User: How can a nanobody grip a site where greasy side chains lie among acidic ones and exposed backbone? The target is the S1 motif domain of Mycobacterium tuberculosis ribonuclease E.

Target: GNIYLGIVQNVLPSMEAAFVDIGRGRNGVLYAGEVNWDAAGLGGADRKIEQALKPGDYVVVQVSKDPVGHKGARLTTQ

Starting nanobody: DVQLVESGGGLVHPGGSLRLSCAASGRIGSTWIMGWFRQAPGKDREFVAAIIWGLGTTYYADSVQGRFTISRDNDKNSVYLQMNSLKPEDTAVYYCAASNNITVNFKAEKFYYWGRGTQVTVSS

This is the structural model for those sequences.
């Protein structure tokens, strides 16, 4: 998928996900399982989405799954 | 692992130009940020310029905006810094650096790979 420079909008620990504005009208979703934890410098029990990202952070992400219906794209940092 | 080797430093008069090169060995991921920092004697390293490898988006420190241009060559696995209208204040050791950090951040501690540096001296 295409690569985007995105801006983290929300970090939702209970969903283990972050919502990222990639400039396409709807936020994409970055799940914890799609985060490159080694690149974040986090291991073990510290592998939580809120430890890696904050609202307002700029991230370089790639679309791993296109939008479906009203759902935004699924994103990865891998 | 990635290794970075800078070249192109030297002595130049004010108003002159230099082109720095940084050859990378190893894989540069498309989401990585490549960039240049500089360090004058007695000062901390400061951000100069960066490029997002896969997107080509560029960033510059205010002090060099309009005078310096960062570029990349995918085939040669290299980044370049074209420095025009050089001033004595640009005198420093210039370091090539790379980051695969999740977030886009131009603080030196967020860059995990560093070259050894190349000296640039701007003097009458």

Model: It must cover nonpolar surface without stranding polar groups. Every structure and outcome here is computed, not measured. Numbering is sequential along each chain; swapped residues are the binder's, and their contact partners the target's.

User: What do I52V, L55R and I102P do together?

Model: Ile52 rests on Val60, Leu55 on Ile3, Tyr4 and Leu5, and Ile102 on Val35, Ala40 and Leu53. The design ranks lower than the start and has no reliable pose. Shrinking or charging these nonpolar contacts probably costs packing.

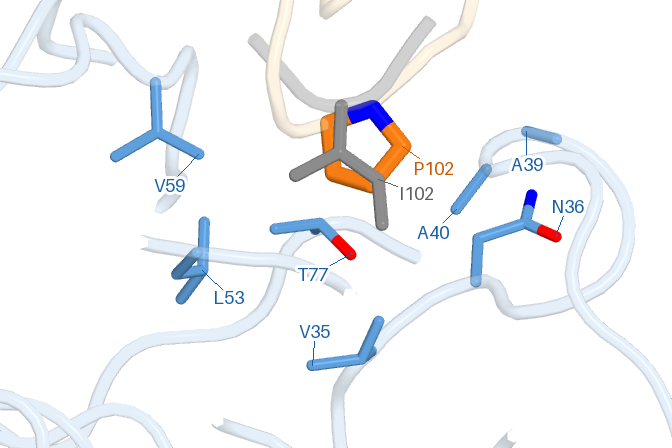
I102P near Val35, Ala40 and Leu53, with the old side chain gray, the new orange and target residues blue. Only one of the repeated predictions is pictured each time, with dashes for its possible hydrogen bonds; a bond that most other predictions lack is treated as absent in the text.

User: What about N100D, N101R and Y112F?

Model: All three original residues graze Ala39. Predicted binding is weaker, and the placement uncertain. Such faint contacts don't explain the loss.

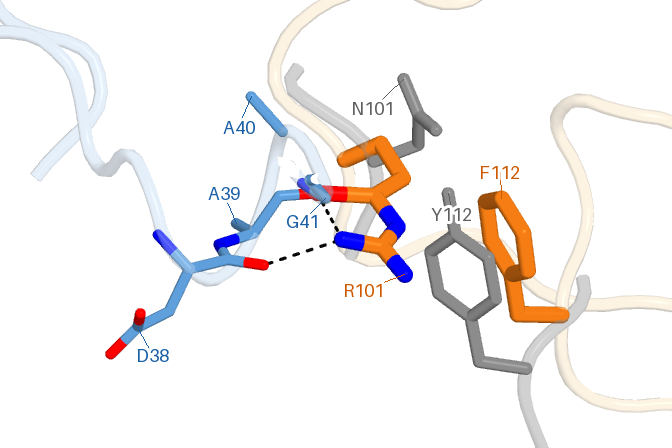
N101R and Y112F beside target Asp38 and Ala39.

User: And T31I, N100I and V104D?

Model: Thr31 touches Val60, Asn100 brushes Ala39, and Val104 lies against Tyr58 and Val59, pairing backbones with Tyr58. This ranks lower, without a dependable pose. Aspartate may suit that greasy strand poorly, especially near the target's Asp57.

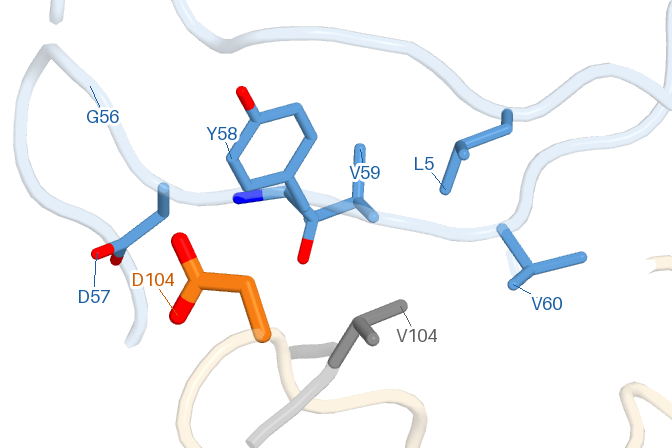
V104D overlaid on the earlier pose, near target Asp57, Tyr58 and Val59.

User: T31S with I102V?

Model: Thr31 meets Val60, while Ile102 meets Val35, Ala40 and Leu53. Predicted binding weakens, and no clear pose emerges. Each swap removes just one methyl group, and either could be responsible.

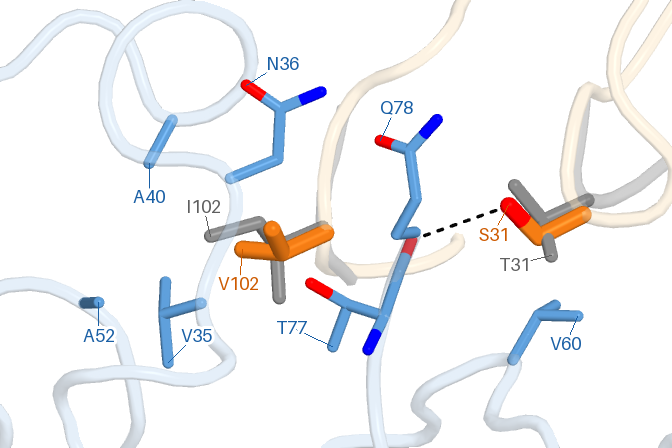
I102V and T31S with target Val35, Ala40 and Val60.

User: How do T57I and Y112K fare?

Model: Thr57 has no lasting contact, and Tyr112 skims Ala39. The design ranks higher and becomes the running best. Ile57 reaches Leu5, plausibly extending the nonpolar contact, while Lys112 brings a positive charge just within reach of Asp38.

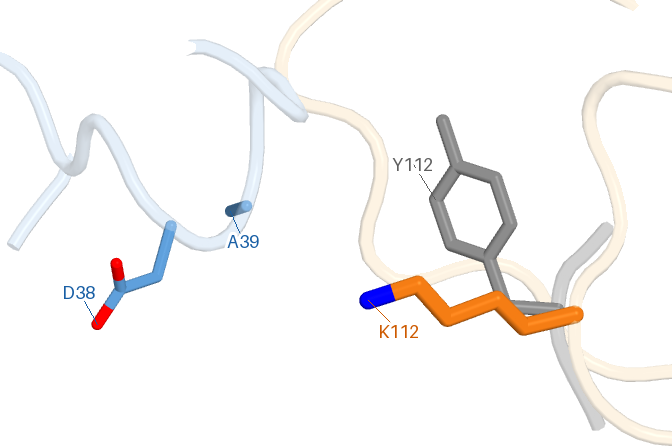
Y112K beside target Asp38 and Ala39.

User: Then S30P, I33L, N101P and T103R?

Model: Ser30 touches Ile3, Ile33 has no steady partner, Asn101 grazes Ala39, and Thr103 rests on Asp57. Predicted binding is stronger, so all four carry forward. Pro30 and Arg103 keep those partners, Leu33 still has none, and Pro101 brushes Ala40. The binder's Thr31 gains Val61, and its Ile102 gains Trp37. The prolines may stiffen the loops, and arginine may complement the acid.

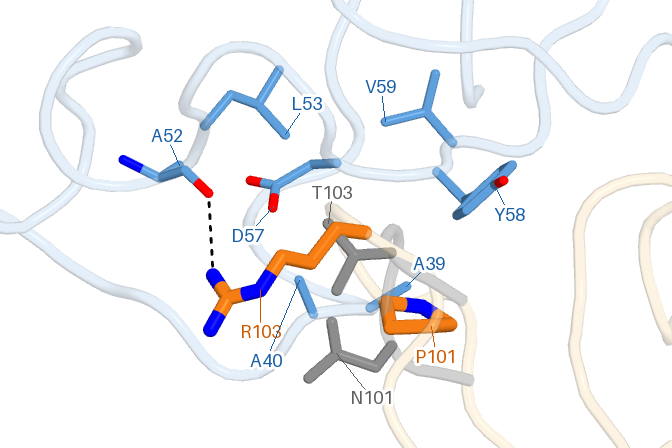
T103R and N101P with target Ala40 and Asp57.

User: What happens with T31P, L55R and V104P?

Model: Thr31 now touches Ile3, Val60 and Val61, Leu55 covers Ile3 through Leu5, and Val104 pairs with Tyr58. The design ranks far lower than the running best, with no trustworthy pose. Proline lacks an amide hydrogen, which could disrupt that backbone pairing, though the other swaps may also hurt.

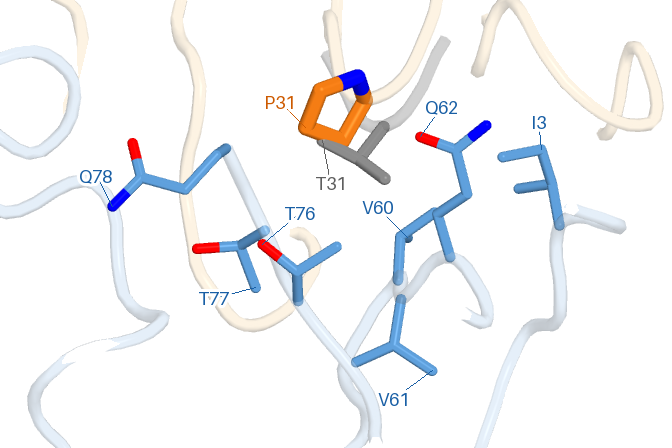
T31P overlaid on the earlier pose, near target Ile3, Val60 and Val61.

User: And N100S, I102V and K110R?

Model: Asn100 touches Ala39 and hydrogen-bonds to Thr77's backbone. Ile102 contacts Val35, Trp37, Ala40, Leu42, Ala52 and Leu53, while Lys110 has no regular partner. Predicted binding is far stronger, making this the running best.

Ser100 pairs backbones with Ala39, Val102 gives up Ala40 and Leu42, and Arg110 grazes both. Elsewhere in the binder, Ser99 bonds to Ala39's backbone, Trp32 meets Ala39, Lys112 settles against Asp38, and Thr31 leaves Ile3. Smaller side chains may let CDR3 sit closer. Since I102V also appeared in a lower-ranked design, its effect may depend on the accompanying swaps.

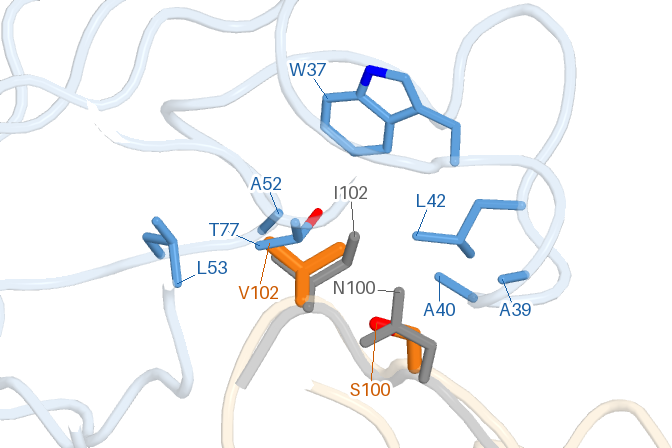
I102V and N100S with target Trp37, Ala39 and Leu53.

User: What of S100N, V102I, N105S and K107E?

Model: Ser100 pairs with Ala39, and Val102 sits against Val35, Trp37, Ala52 and Leu53; Asn105 and Lys107 lack steady contacts. This ranks lower. Asn100 keeps the pairing and regains Thr77, while Ile102 recovers Ala40 and Leu42 but loses Val35. The contacts offer no clear explanation.

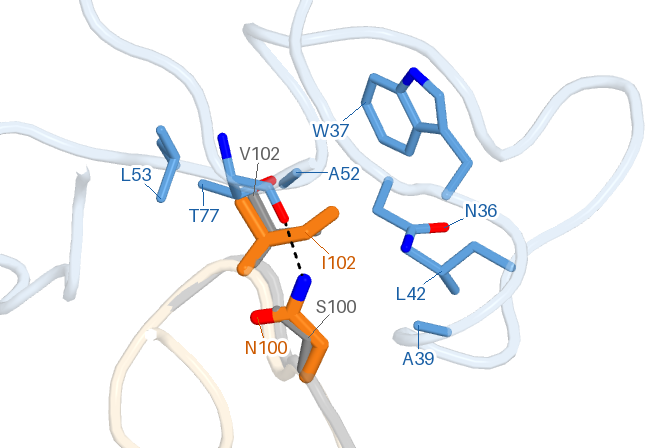
V102I and S100N with target Trp37, Ala39 and Thr77.

User: P30L, T31N and L55F?

Model: Pro30 touches Ile3, and Leu55 covers Ile3 through Leu5. Thr31 rests on Val60 and Val61 and bonds to Thr77's backbone. Predicted binding is much weaker, with the pose unresolved. Bulkier residues may crowd Ile3, and asparagine lacks threonine's methyl.

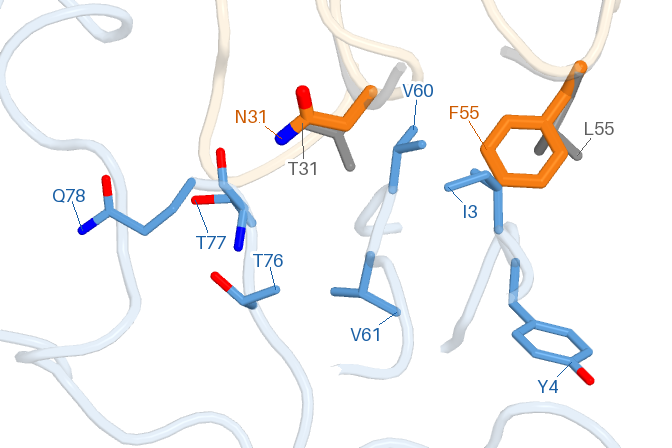
L55F and T31N overlaid on the earlier pose, near target Ile3, Tyr4 and Val60.

User: How about P30A, S100T, P101D and R103H?

Model: The old residues touch Ile3, Ala39, Ala40 (lightly) and Asp57, respectively. The design ranks far lower and finds no convincing placement. Losing both prolines may loosen the loops, and the charge shifts negative near an acidic surface.

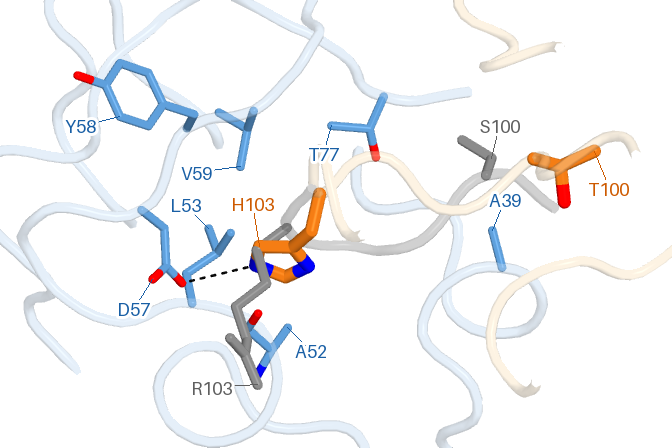
R103H and S100T with target Ala39 and Asp57.

User: And P101T with R103K?

Model: Pro101 skims Ala40, and Arg103 lies on Asp57. Predicted binding is far weaker. Yet Lys103 forms a salt bridge with Asp57 and bonds to Ala52's backbone, and Thr101 grazes Ala39, Val60 and Thr77. The binder's Val102 adds Ala39, Ala40 and a backbone bond with Val60. However, its Trp32 leaves Ala39, and Ser99 and Ser100 lose their hydrogen bonds there. Those losses apparently outweigh the gains.

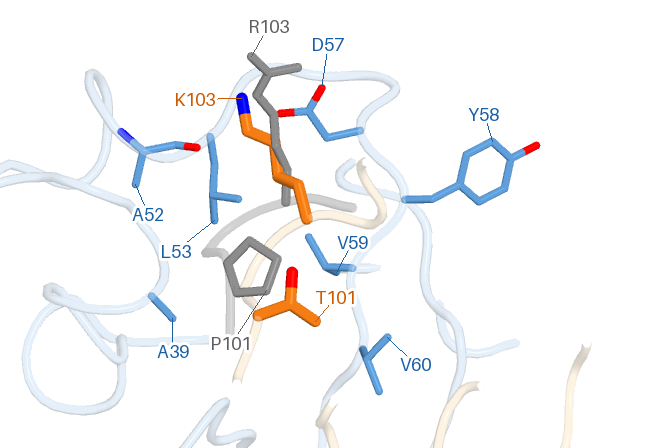
R103K and P101T with target Ala39, Ala52 and Asp57.

User: T31Y with W32I?

Model: Thr31 holds Val60, Val61 and Thr77, and Trp32 leans on Ala39. The pair ranks much lower, leaving the pose in doubt. Tyrosine may be too large here, and isoleucine too short to replace tryptophan.

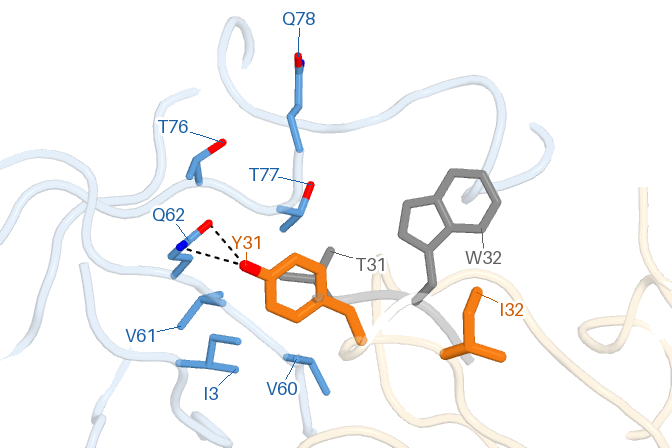
T31Y and W32I with target Val60, Val61 and Thr77.

User: What about T31Y, Y59F, S99N and K112M?

Model: Thr31 has those same partners, Tyr59 brushes Leu5, and Ser99 bonds to Ala39's backbone. Lys112 touches Asp38, Ala39 and Gly41, holding Asp38 by a salt bridge and a bond to its backbone. Predicted binding weakens sharply, without a credible pose. Methionine cannot form that bridge, one possible cause among several.

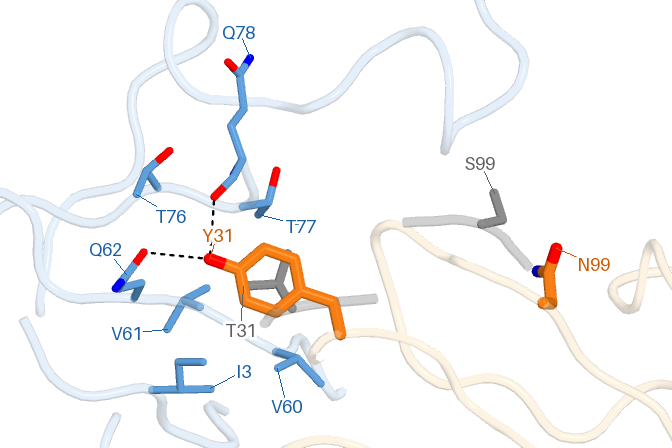
T31Y and S99N with target Val60, Thr76 and Thr77.

User: T31E and K112L?

Model: Thr31 sits on Val60 and Val61, and Lys112 bridges to Asp38. This ranks far lower, with no settled placement. Glutamate would put a charge against valines, and leucine would remove the acid's partner; both plausibly hurt.

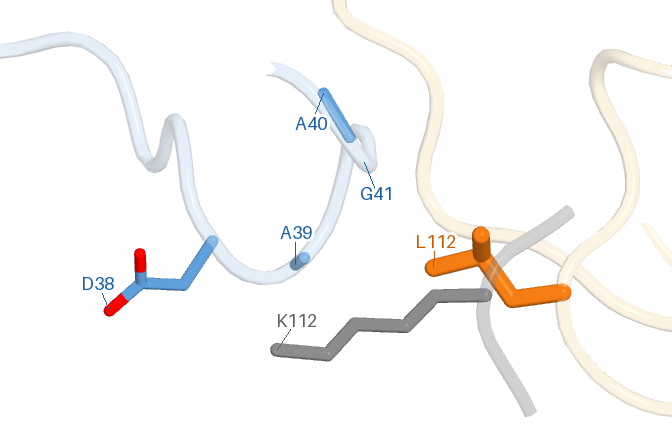
K112L beside target Asp38, Ala39 and Gly41.

User: And T31A with L55K?

Model: Thr31 bonds to Thr77 beside the valines, and Leu55 covers Ile3 through Leu5. Predicted binding is much weaker, and the pose unreliable. Alanine has no hydroxyl to offer, and lysine probably suits the nonpolar strand poorly.

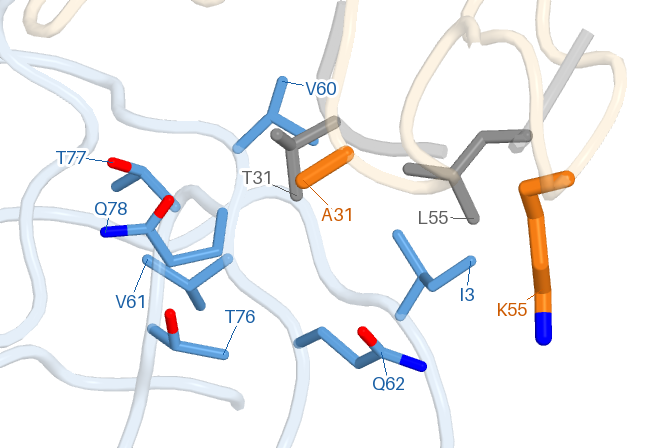
T31A and L55K overlaid on the earlier pose, near target Ile3, Val60 and Thr77.

User: Which design comes out best overall?

Model: The one carrying S30P, I33L, T57I, N100S, N101P, I102V, T103R, K110R and Y112K. It ranks far higher than the start, and its interface is confidently predicted.

Final nanobody: DVQLVESGGGLVHPGGSLRLSCAASGRIGPTWLMGWFRQAPGKDREFVAAIIWGLGITYYADSVQGRFTISRDNDKNSVYLQMNSLKPEDTAVYYCAASSPVRVNFKAERFKYWGRGTQVTVSS

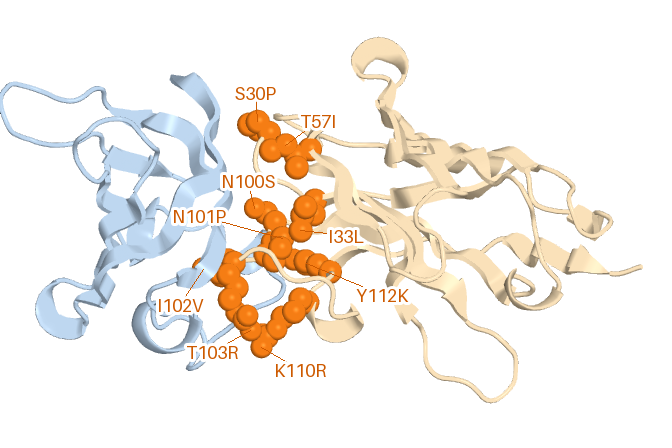
The final complex, with the target pale blue, the binder pale orange and changed side chains as orange spheres.

User: So what does this target want from a binder?

Model: The predictions favor compact nonpolar contacts alongside backbone hydrogen bonds. The binder's Pro30, Leu55 and Ile57 cover the target's Ile3 to Leu5 strand, its Thr31 and Ile52 meet Val60, and its Val102 fits against Val35, Trp37, Ala52 and Leu53. Small serines at binder positions 99 and 100 bond to Ala39's backbone, helped perhaps by a rigid Pro101, while Trp32 packs on that alanine and Val104 pairs with the target's Tyr58. Positive side chains face the target's acids: Lys112 at Asp38 and Arg103 at Asp57.

The predictions disfavor replacing the binder's Thr31, putting charge or bulk at 55, aspartate or proline at 104, neutralizing Lys112, and trading the Ala39 bonds for contacts elsewhere. No swap appears alone, so each preference is an inference from combinations.